Side-chain substitutions in a nanobody modelled against a Clostridium HNH domain-containing protein

Target, an HNH domain-containing protein from Clostridium (possibly a single domain): MDEIKLCEICGSNHLIETHHVIKRKQAKYLENCKLNLINLCWDHHKGTYGVHGKYGHALDQKLKADLQRNFETIFGYKEEFTREDIRKHLGISQGDVNKLCRTLKSQGGIFYQEDIIRACMGGKLVIEEGVNNEGYKNQILGC

Starting nanobody, numbered sequentially like the target: EVQLVESGGGVVQPGGSLRLSCVASRIIFRINVMAWYRQTPGNQRDWLATITYNGNAFYADSVKGRFTVSRDNAKNTVYLQMNSLRPEDTALYYCRDATGLYWGQGTLVTVSS

Backbone model:
């Protein structure tokens, strides 16, 4: 479908490129996961303060924190999920969910919330300032 | 930060229906994940349903089959269609963007005979 592509940071329509928040090398199974994709203008992508720029660490960390909050909301309502739950919730292909689940331990076809979220973050969770995320990972709450 | 405003609450008889709306403002980019919650006095907010930007939706067992979430991305609006309402559905209903930090005021639904 036709979608007007704008920078999701500033609204610019100039030189828009799609950025993978979790890099394909870290999580190939998220390559086509729309939650992992963000449109960025050159300034916010490769410019000095863009995610790949000299001073881009702060923006990169914010994008990862937002992504993690999305996954926590998607998977935070219960502890146990099937492969099909994961596929549907992420909106990814069968091949991709198979790759994701291959990275996880399971018992009887059941996968666990914390492991799923960590895998969706490429193996490393984000620590957010001023919020105790460990106390809220298993709950769908606003702080 | 995204600002979300809930509306559509009211008083309804058991077995009735209501449609809640969650309208987003100050959005300069897409909202990826939105969820509905409800709260009764003295209790924690309960999660009800989540919808992703692709329209994938999933529900708490307590409302599955009776509630339907949908979204209209062109209007930055998410809906909660509530059917077969029961007295225990009486609550203050909230919507929230998954990346947001704050709750709105909610919209009150009262189901009573």
């Amino acid at each position: 479908m036709d979608e007007i592509k704008l920078c999701e940071i500033c609204g610019s329509n100039h030189l828009i490129e799609t950025h993978h928040v979790i890099k394909r090398k870290q999580a190939k199974y998220l390559e086509n996961c729309k939650l992992n994709l963000i449109n960025l203008c050159w300034d916010h992508h490769k410019g000095t303060y863009g995610v790949h720029g000299k001073y881009g660490h702060a923006l990169d960390q914010k994008l990862k924190a937002d992504l993690q909050r999305n996954f926590e909301t998607i998977f935070g309502y219960k502890e146990e999920f099937t492969r099909e739950d994961i596929r549907k919730h992420l909106g990814i292909s069968q091949g991709d969910v198979n790759k994701l689940c291959r990275t996880l331990k399971s018992q009887g076809g059941i996968f666990y919330q914390e492991d799923i979220i960590r895998a969706c973050m490429g193996g490393k969770l984000v620590i957010e300032e001023g919020v105790n995320n460990e106390g809220y990972k298993n709950q769908i709450l606003g702080c | 930060e995204v600002q979300l405003v809930e509306s559509g609450g009211g008083v309804v008889q058991p077995g009735g229906s209501l449609r809640l709306s969650c309208v987003a403002s100050r959005i300069i980019f897409r909202i990826n994940v939105m969820a509905w919650y409800r709260q009764t006095p003295g209790n924690q907010r309960d999660w009800l349903a989540t919808i992703t930007y692709n329209g994938n939706a999933f529900y708490a067992d307590s409302v599955k089959g009776r509630f339907t979430v949908s979204r209209d991305n062109a209007k930055n609006t998410v809906y909660l269609q509530m059917n077969s309402l029961r007295p225990e559905d009486t609550a203050l209903y909230y919507c929230r963007d998954a990346t947001g930090l704050y709750w709105g005021q909610g919209t009150l639904v009262t189901v009573s005979s």

All structures and binding effects were predictions drawn from computer-built interfaces, not measurements.

Once Y53->I was made in CDR2, the binder was predicted to grip the target more tightly than the starting design. Tyrosine had made no consistent contact, whereas isoleucine lay against target K34 and L35, probably supplying a better-fitting nonpolar surface. The pose shifted, and binder R30 replaced F29 in packing against target E8. This variant became the incumbent.

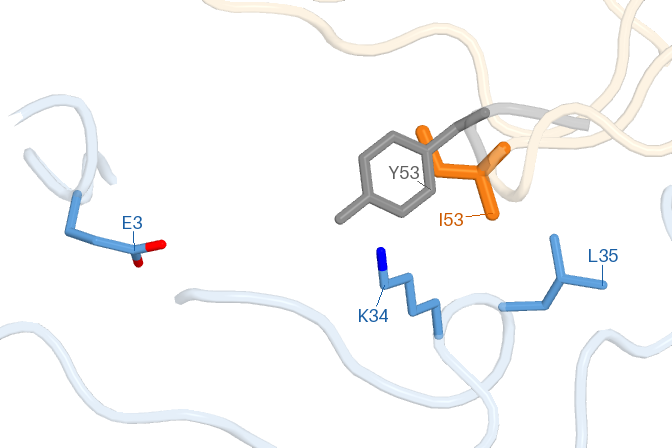
Y53->I beside target K34 and L35, with the old side chain gray, the new one orange and target residues blue. In every panel, a dashed line is a polar contact in that particular model; a bond that most other predictions lack is treated as absent in the text.

For N54->S + F58->Y + A98->T, the model expected binding to fall sharply. No reliable pose emerged. In the incumbent, F58 had rested against target I74, Y77 and H89, and A98 against target N70 and T73. An added hydroxyl or branch may have suited these sites poorly, but neither was tested alone.

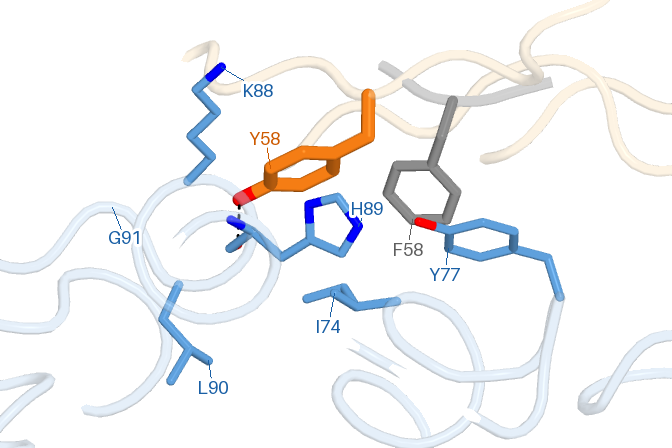
F58->Y with target I74, Y77 and H89.

The binder carrying T52->H + I53->V + N54->Q was predicted to underperform the incumbent by a wide margin. In a shifted pose, H52 left target I74 for L35 and L90, the shorter V53 only grazed target L35, and Q54 took over the contact with target K34. Weaker nonpolar packing by CDR2 was a plausible cause.

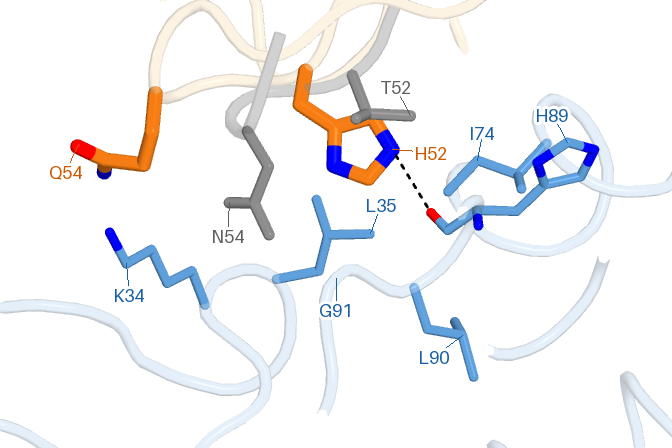
T52->H + N54->Q among target K34, L35, I74 and L90.

With I28->T + T52->I in place, the predicted grip tightened, and both substitutions were carried forward. In CDR1, T28 gave up the contacts with target C10 and G11, suggesting that they were dispensable. I52 still met target I74, now with a wholly nonpolar side chain that probably suited it better than threonine.

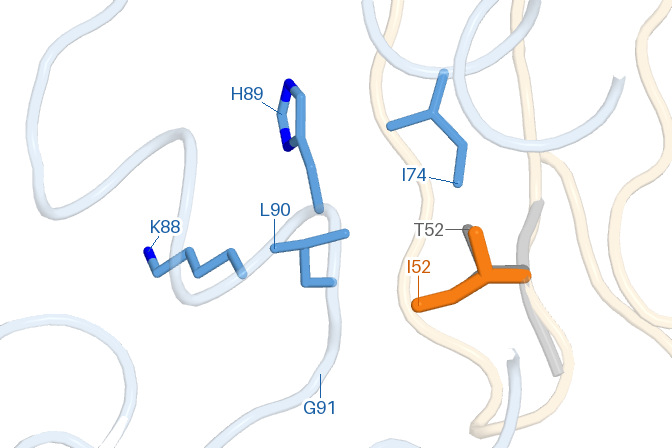
T52->I near target I74 and L90.

For R30->Q + I52->T + T99->Y, computed binding dropped steeply. The model could not place the binder with confidence. R30 had formed a salt bridge with target E8, which neutral glutamine could not replace, and a hydrogen bond to the target L37 backbone. The round also reversed I52 and put a large ring where T99 of CDR3 had met target D66 and R69.

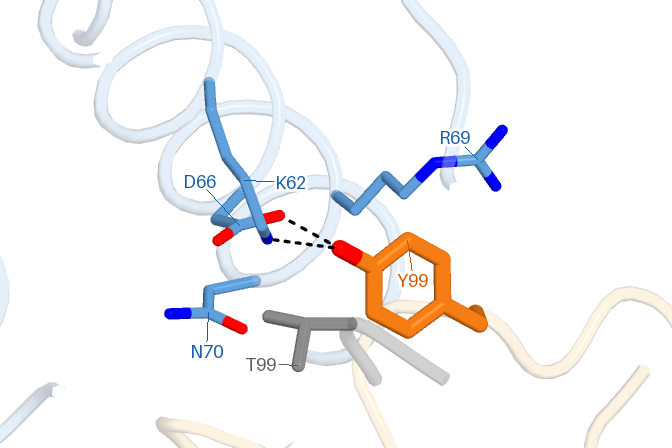
T99->Y with target D66, R69 and N70.

A variant with N56->L + R96->Q was predicted to bind far less well than the incumbent. Leucine could not reproduce the hydrogen bond from N56 to the backbone of target K88. Position 96 had no stable target contact before or after, although nearby CDR3 contacts changed. The lost bond offered the simplest explanation, but an indirect effect of Q96 remained possible.

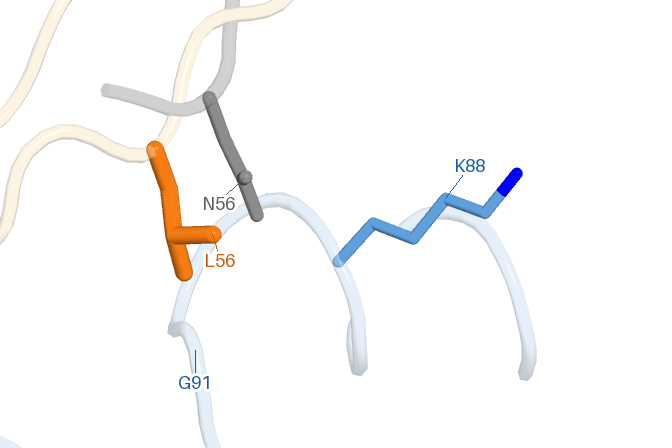
N56->L beside target K88 and G91.

Once F29->Y + N32->L + L101->D was introduced, the binder was expected to hold the target more firmly, and it became the incumbent. Y29, like F29, made no lasting contact. L32 settled against target L35, which asparagine had only brushed, and D101 brought a negative charge against target R69. Binder V33 also reached target L35, while R96 gained a hydrogen bond to target T73. Both nonpolar packing and charge pairing may have contributed.

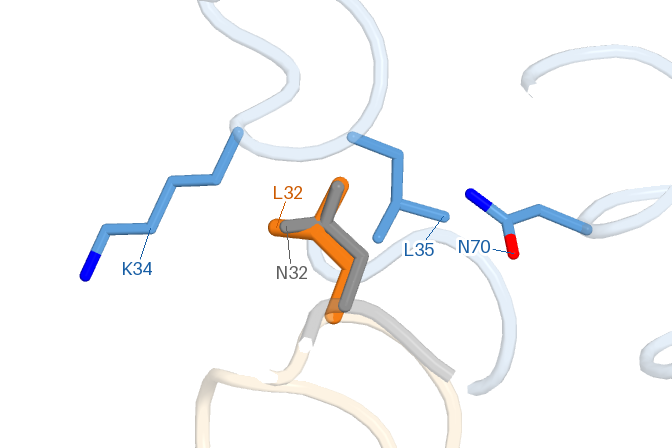
N32->L with target K34, L35 and N70.

For I52->M, the model expected binding to fall. Methionine kept isoleucine's contacts with target I74 and L90 and added H89, but binder A98 lost target N70. Longer reach therefore brought no predicted benefit, perhaps because the compact, branched isoleucine fitted with less disturbance.

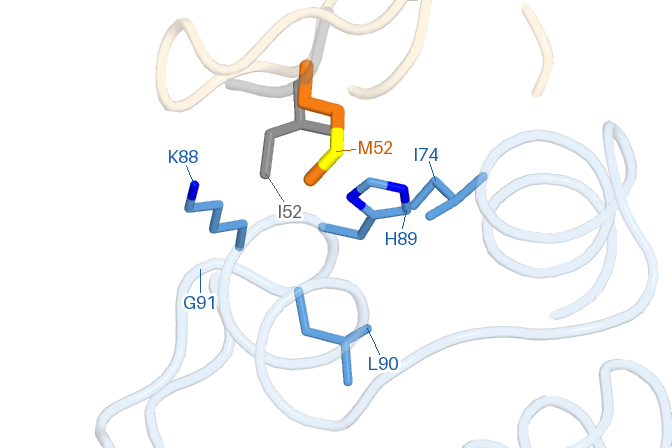
I52->M among target I74, H89 and L90.

The binder bearing L32->T + A98->N fell far short of the incumbent in predicted binding. N98 formed hydrogen bonds to target N70 and T73, where alanine had simply nestled. However, T32 kept only glancing contacts, and binder V33 lost target L35, T73 and I74. The new polar bonds apparently did not repay the lost packing.

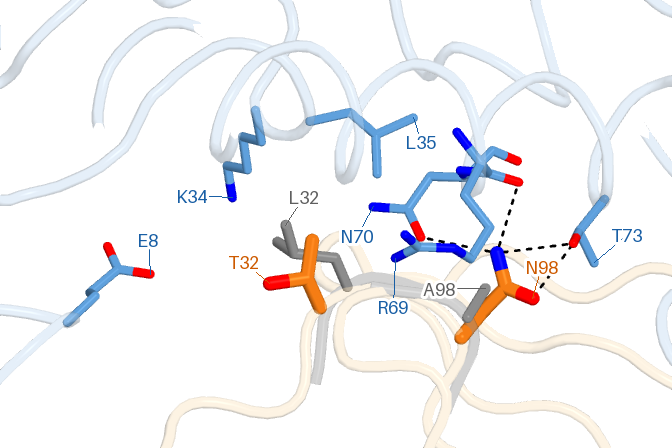
L32->T + A98->N near target L35, N70 and T73.

After I52->K + N54->R + D101->S, the modelled grip was much looser. No dependable complex was obtained. Lysine placed a charge where I52 had touched nonpolar target I74 and L90, arginine added another nearby, and serine removed the acid beside target R69. Any of these could have been responsible.

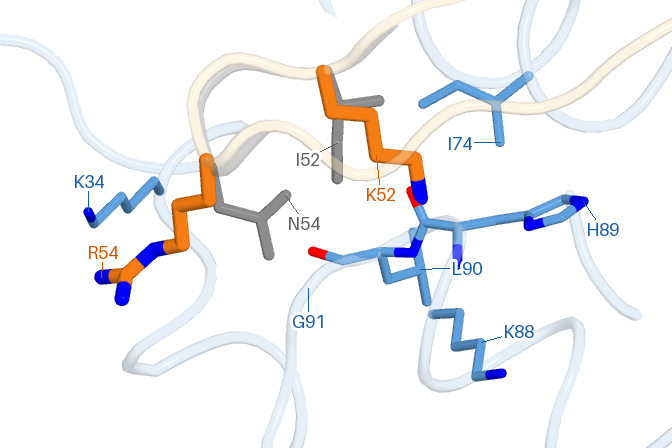
I52->K + N54->R overlaid on the incumbent's pose, with target K34, I74 and L90.

For R30->K + F58->Y + T99->I, expected binding fell heavily. The binder's position was again uncertain. Lysine preserved the charge of R30 but not its branched hydrogen-bonding group, tyrosine added a hydroxyl near target I74, Y77 and H89, and isoleucine lacked the hydroxyl with which T99 had bonded to target N70.

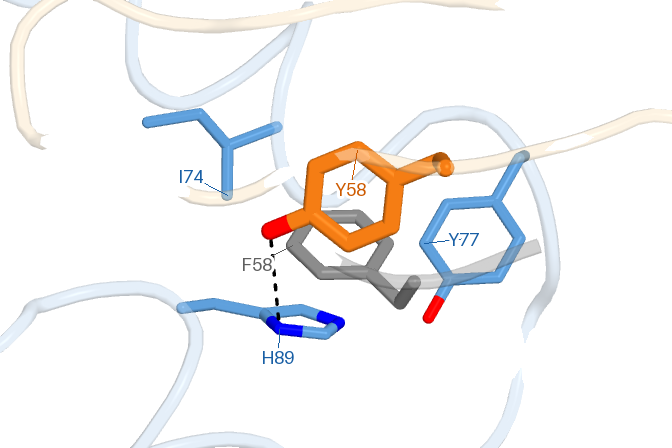
F58->Y beside target I74, Y77 and H89.

The design carrying V33->L + N54->H + G100->D was computed to bind much more weakly than the incumbent. The pose moved, and H54 gained hydrogen bonds to the backbone of target K88, H89 and G91. Meanwhile, L33 lost target L35, the bond from binder R96 to target T73 disappeared, and D100 sat close to target D66, where like charges probably repelled.

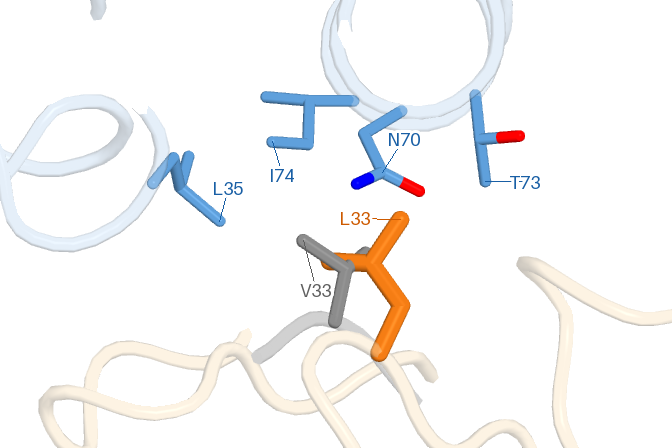
V33->L with target L35, N70, T73 and I74.

Once V33->L + F58->R was made, the predicted hold loosened greatly. The model settled on no trustworthy pose. Leucine enlarged a side chain already surrounded by target L35, N70, T73 and I74, while arginine replaced an aromatic ring with a charge against target I74 and Y77. Crowding and poor polarity matching were both plausible.

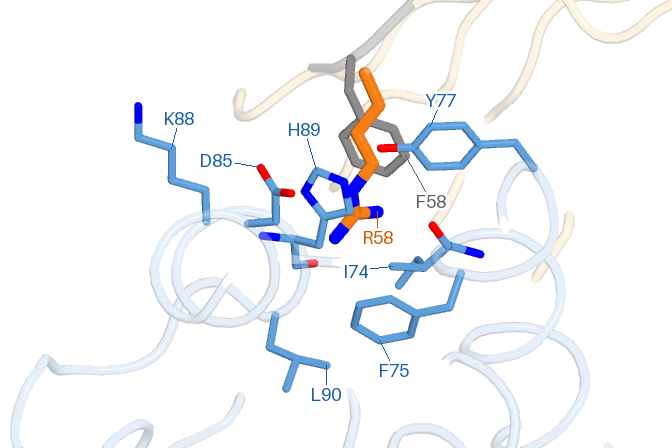
F58->R overlaid on the incumbent's pose, with target I74, Y77 and H89.

For F58->G + A98->Y + D101->I, the model anticipated a large loss of binding. No credible arrangement was found. Glycine removed the ring that had covered target I74, Y77 and H89, tyrosine probably crowded alanine's site at target N70 and T73, and isoleucine withdrew the negative charge from beside target R69.

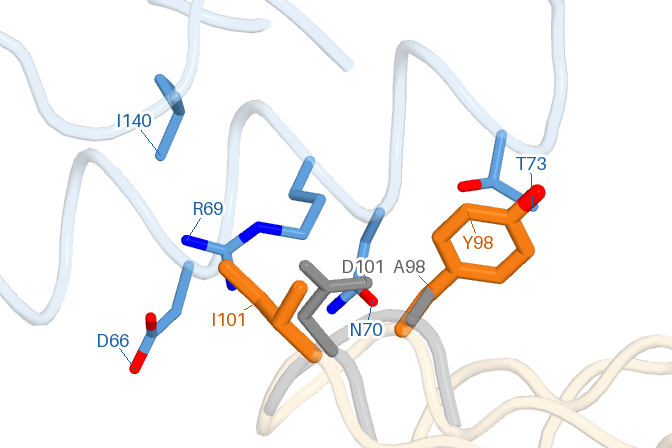
A98->Y + D101->I overlaid on the incumbent's pose, with target R69, N70 and T73.

With V33->S + I53->Y + T99->H, the binder was predicted to trail the incumbent badly. Its pose was unresolved. Serine reduced the nonpolar surface facing target L35 and I74, Y53 undid the first round's substitution, and histidine put a ring at threonine's site by target N70. Their separate effects could not be distinguished.

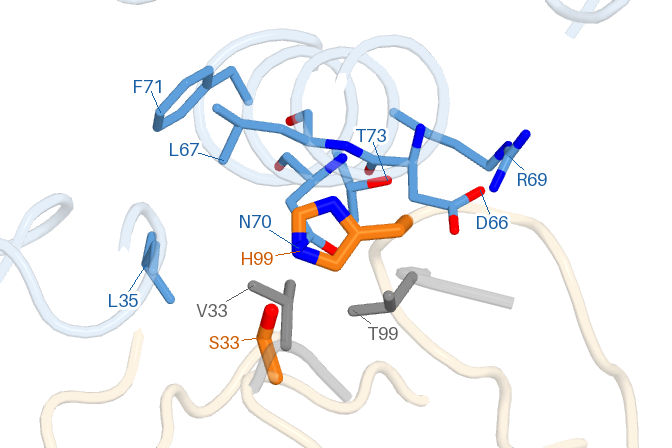
V33->S + T99->H overlaid on the incumbent's pose, with target L35, D66 and N70.

When T99->M was made alone, the binder was expected to grip far more loosely. Methionine still touched target D66 but lost threonine's side-chain bond to target N70 and its backbone bonds to R69 and N70. Binder R96 and D101 also lost their contacts, suggesting that threonine helped organize CDR3 against this helix.

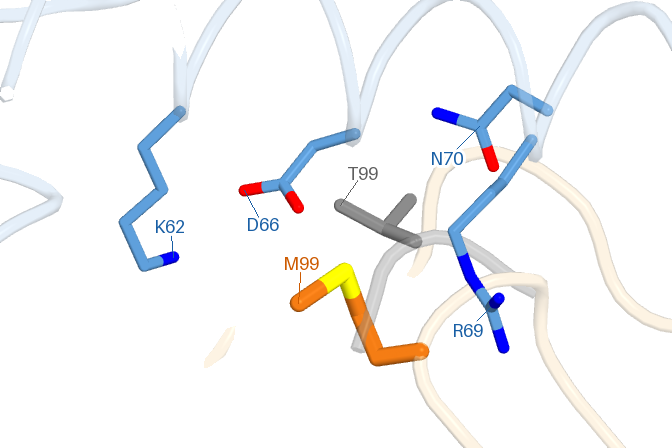
T99->M with target D66, R69 and N70.

For T99->L, the model expected binding to decline. Leucine lay against target D66, R69 and N70 and kept the backbone bond to R69, while binder D101 formed a salt bridge with that arginine. The retained bond may have made the loss smaller than with methionine, but the hydrogen bonds to target N70 and T73 were again missing.

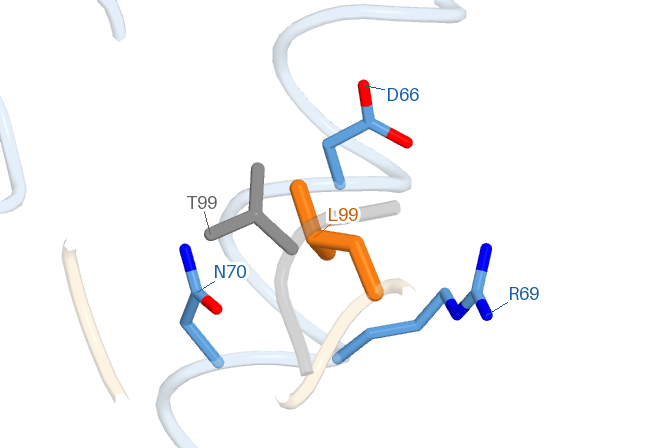
T99->L beside target D66, R69 and N70.

The best design overall came from the seventh round and carried I28->T + F29->Y + N32->L + T52->I + Y53->I + L101->D. It had a confidently modelled interface and was predicted to bind far better than the starting nanobody.

Final sequence: EVQLVESGGGVVQPGGSLRLSCVASRITYRILVMAWYRQTPGNQRDWLATIIINGNAFYADSVKGRFTVSRDNAKNTVYLQMNSLRPEDTALYYCRDATGDYWGQGTLVTVSS

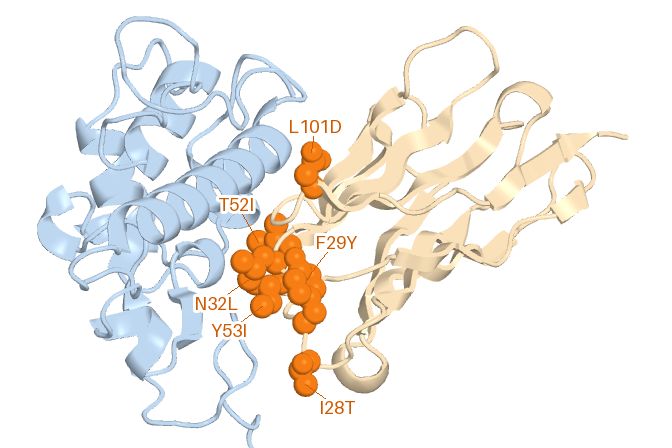
The final complex, with the target pale blue, the binder pale orange and side chains differing from the start as orange spheres.

The predictions favored compact nonpolar side chains across the target's helical surface: binder L32 and V33 at target L35, I52 at target I74 and L90, and I53 at target K34. Binder F58 supplied an aromatic ring at target I74 and Y77, and the small A98 fitted beside target N70 and T73. Polar contacts flanked this core, pairing binder R30 with target E8 and the L37 backbone, binder N56 with the target K88 backbone, and binder D101 with target R69. Binder T99, hydrogen-bonded to target R69 and N70, was preferred to either nonpolar replacement tested alone.

The predictions argued against charges in the nonpolar core, larger residues at binder positions 33, 98 and 99, an acid near target D66, and new hydrogen bonds gained at the expense of packing. Only positions 52, 53 and 99 were varied singly, so the other preferences remained inferences from combined substitutions.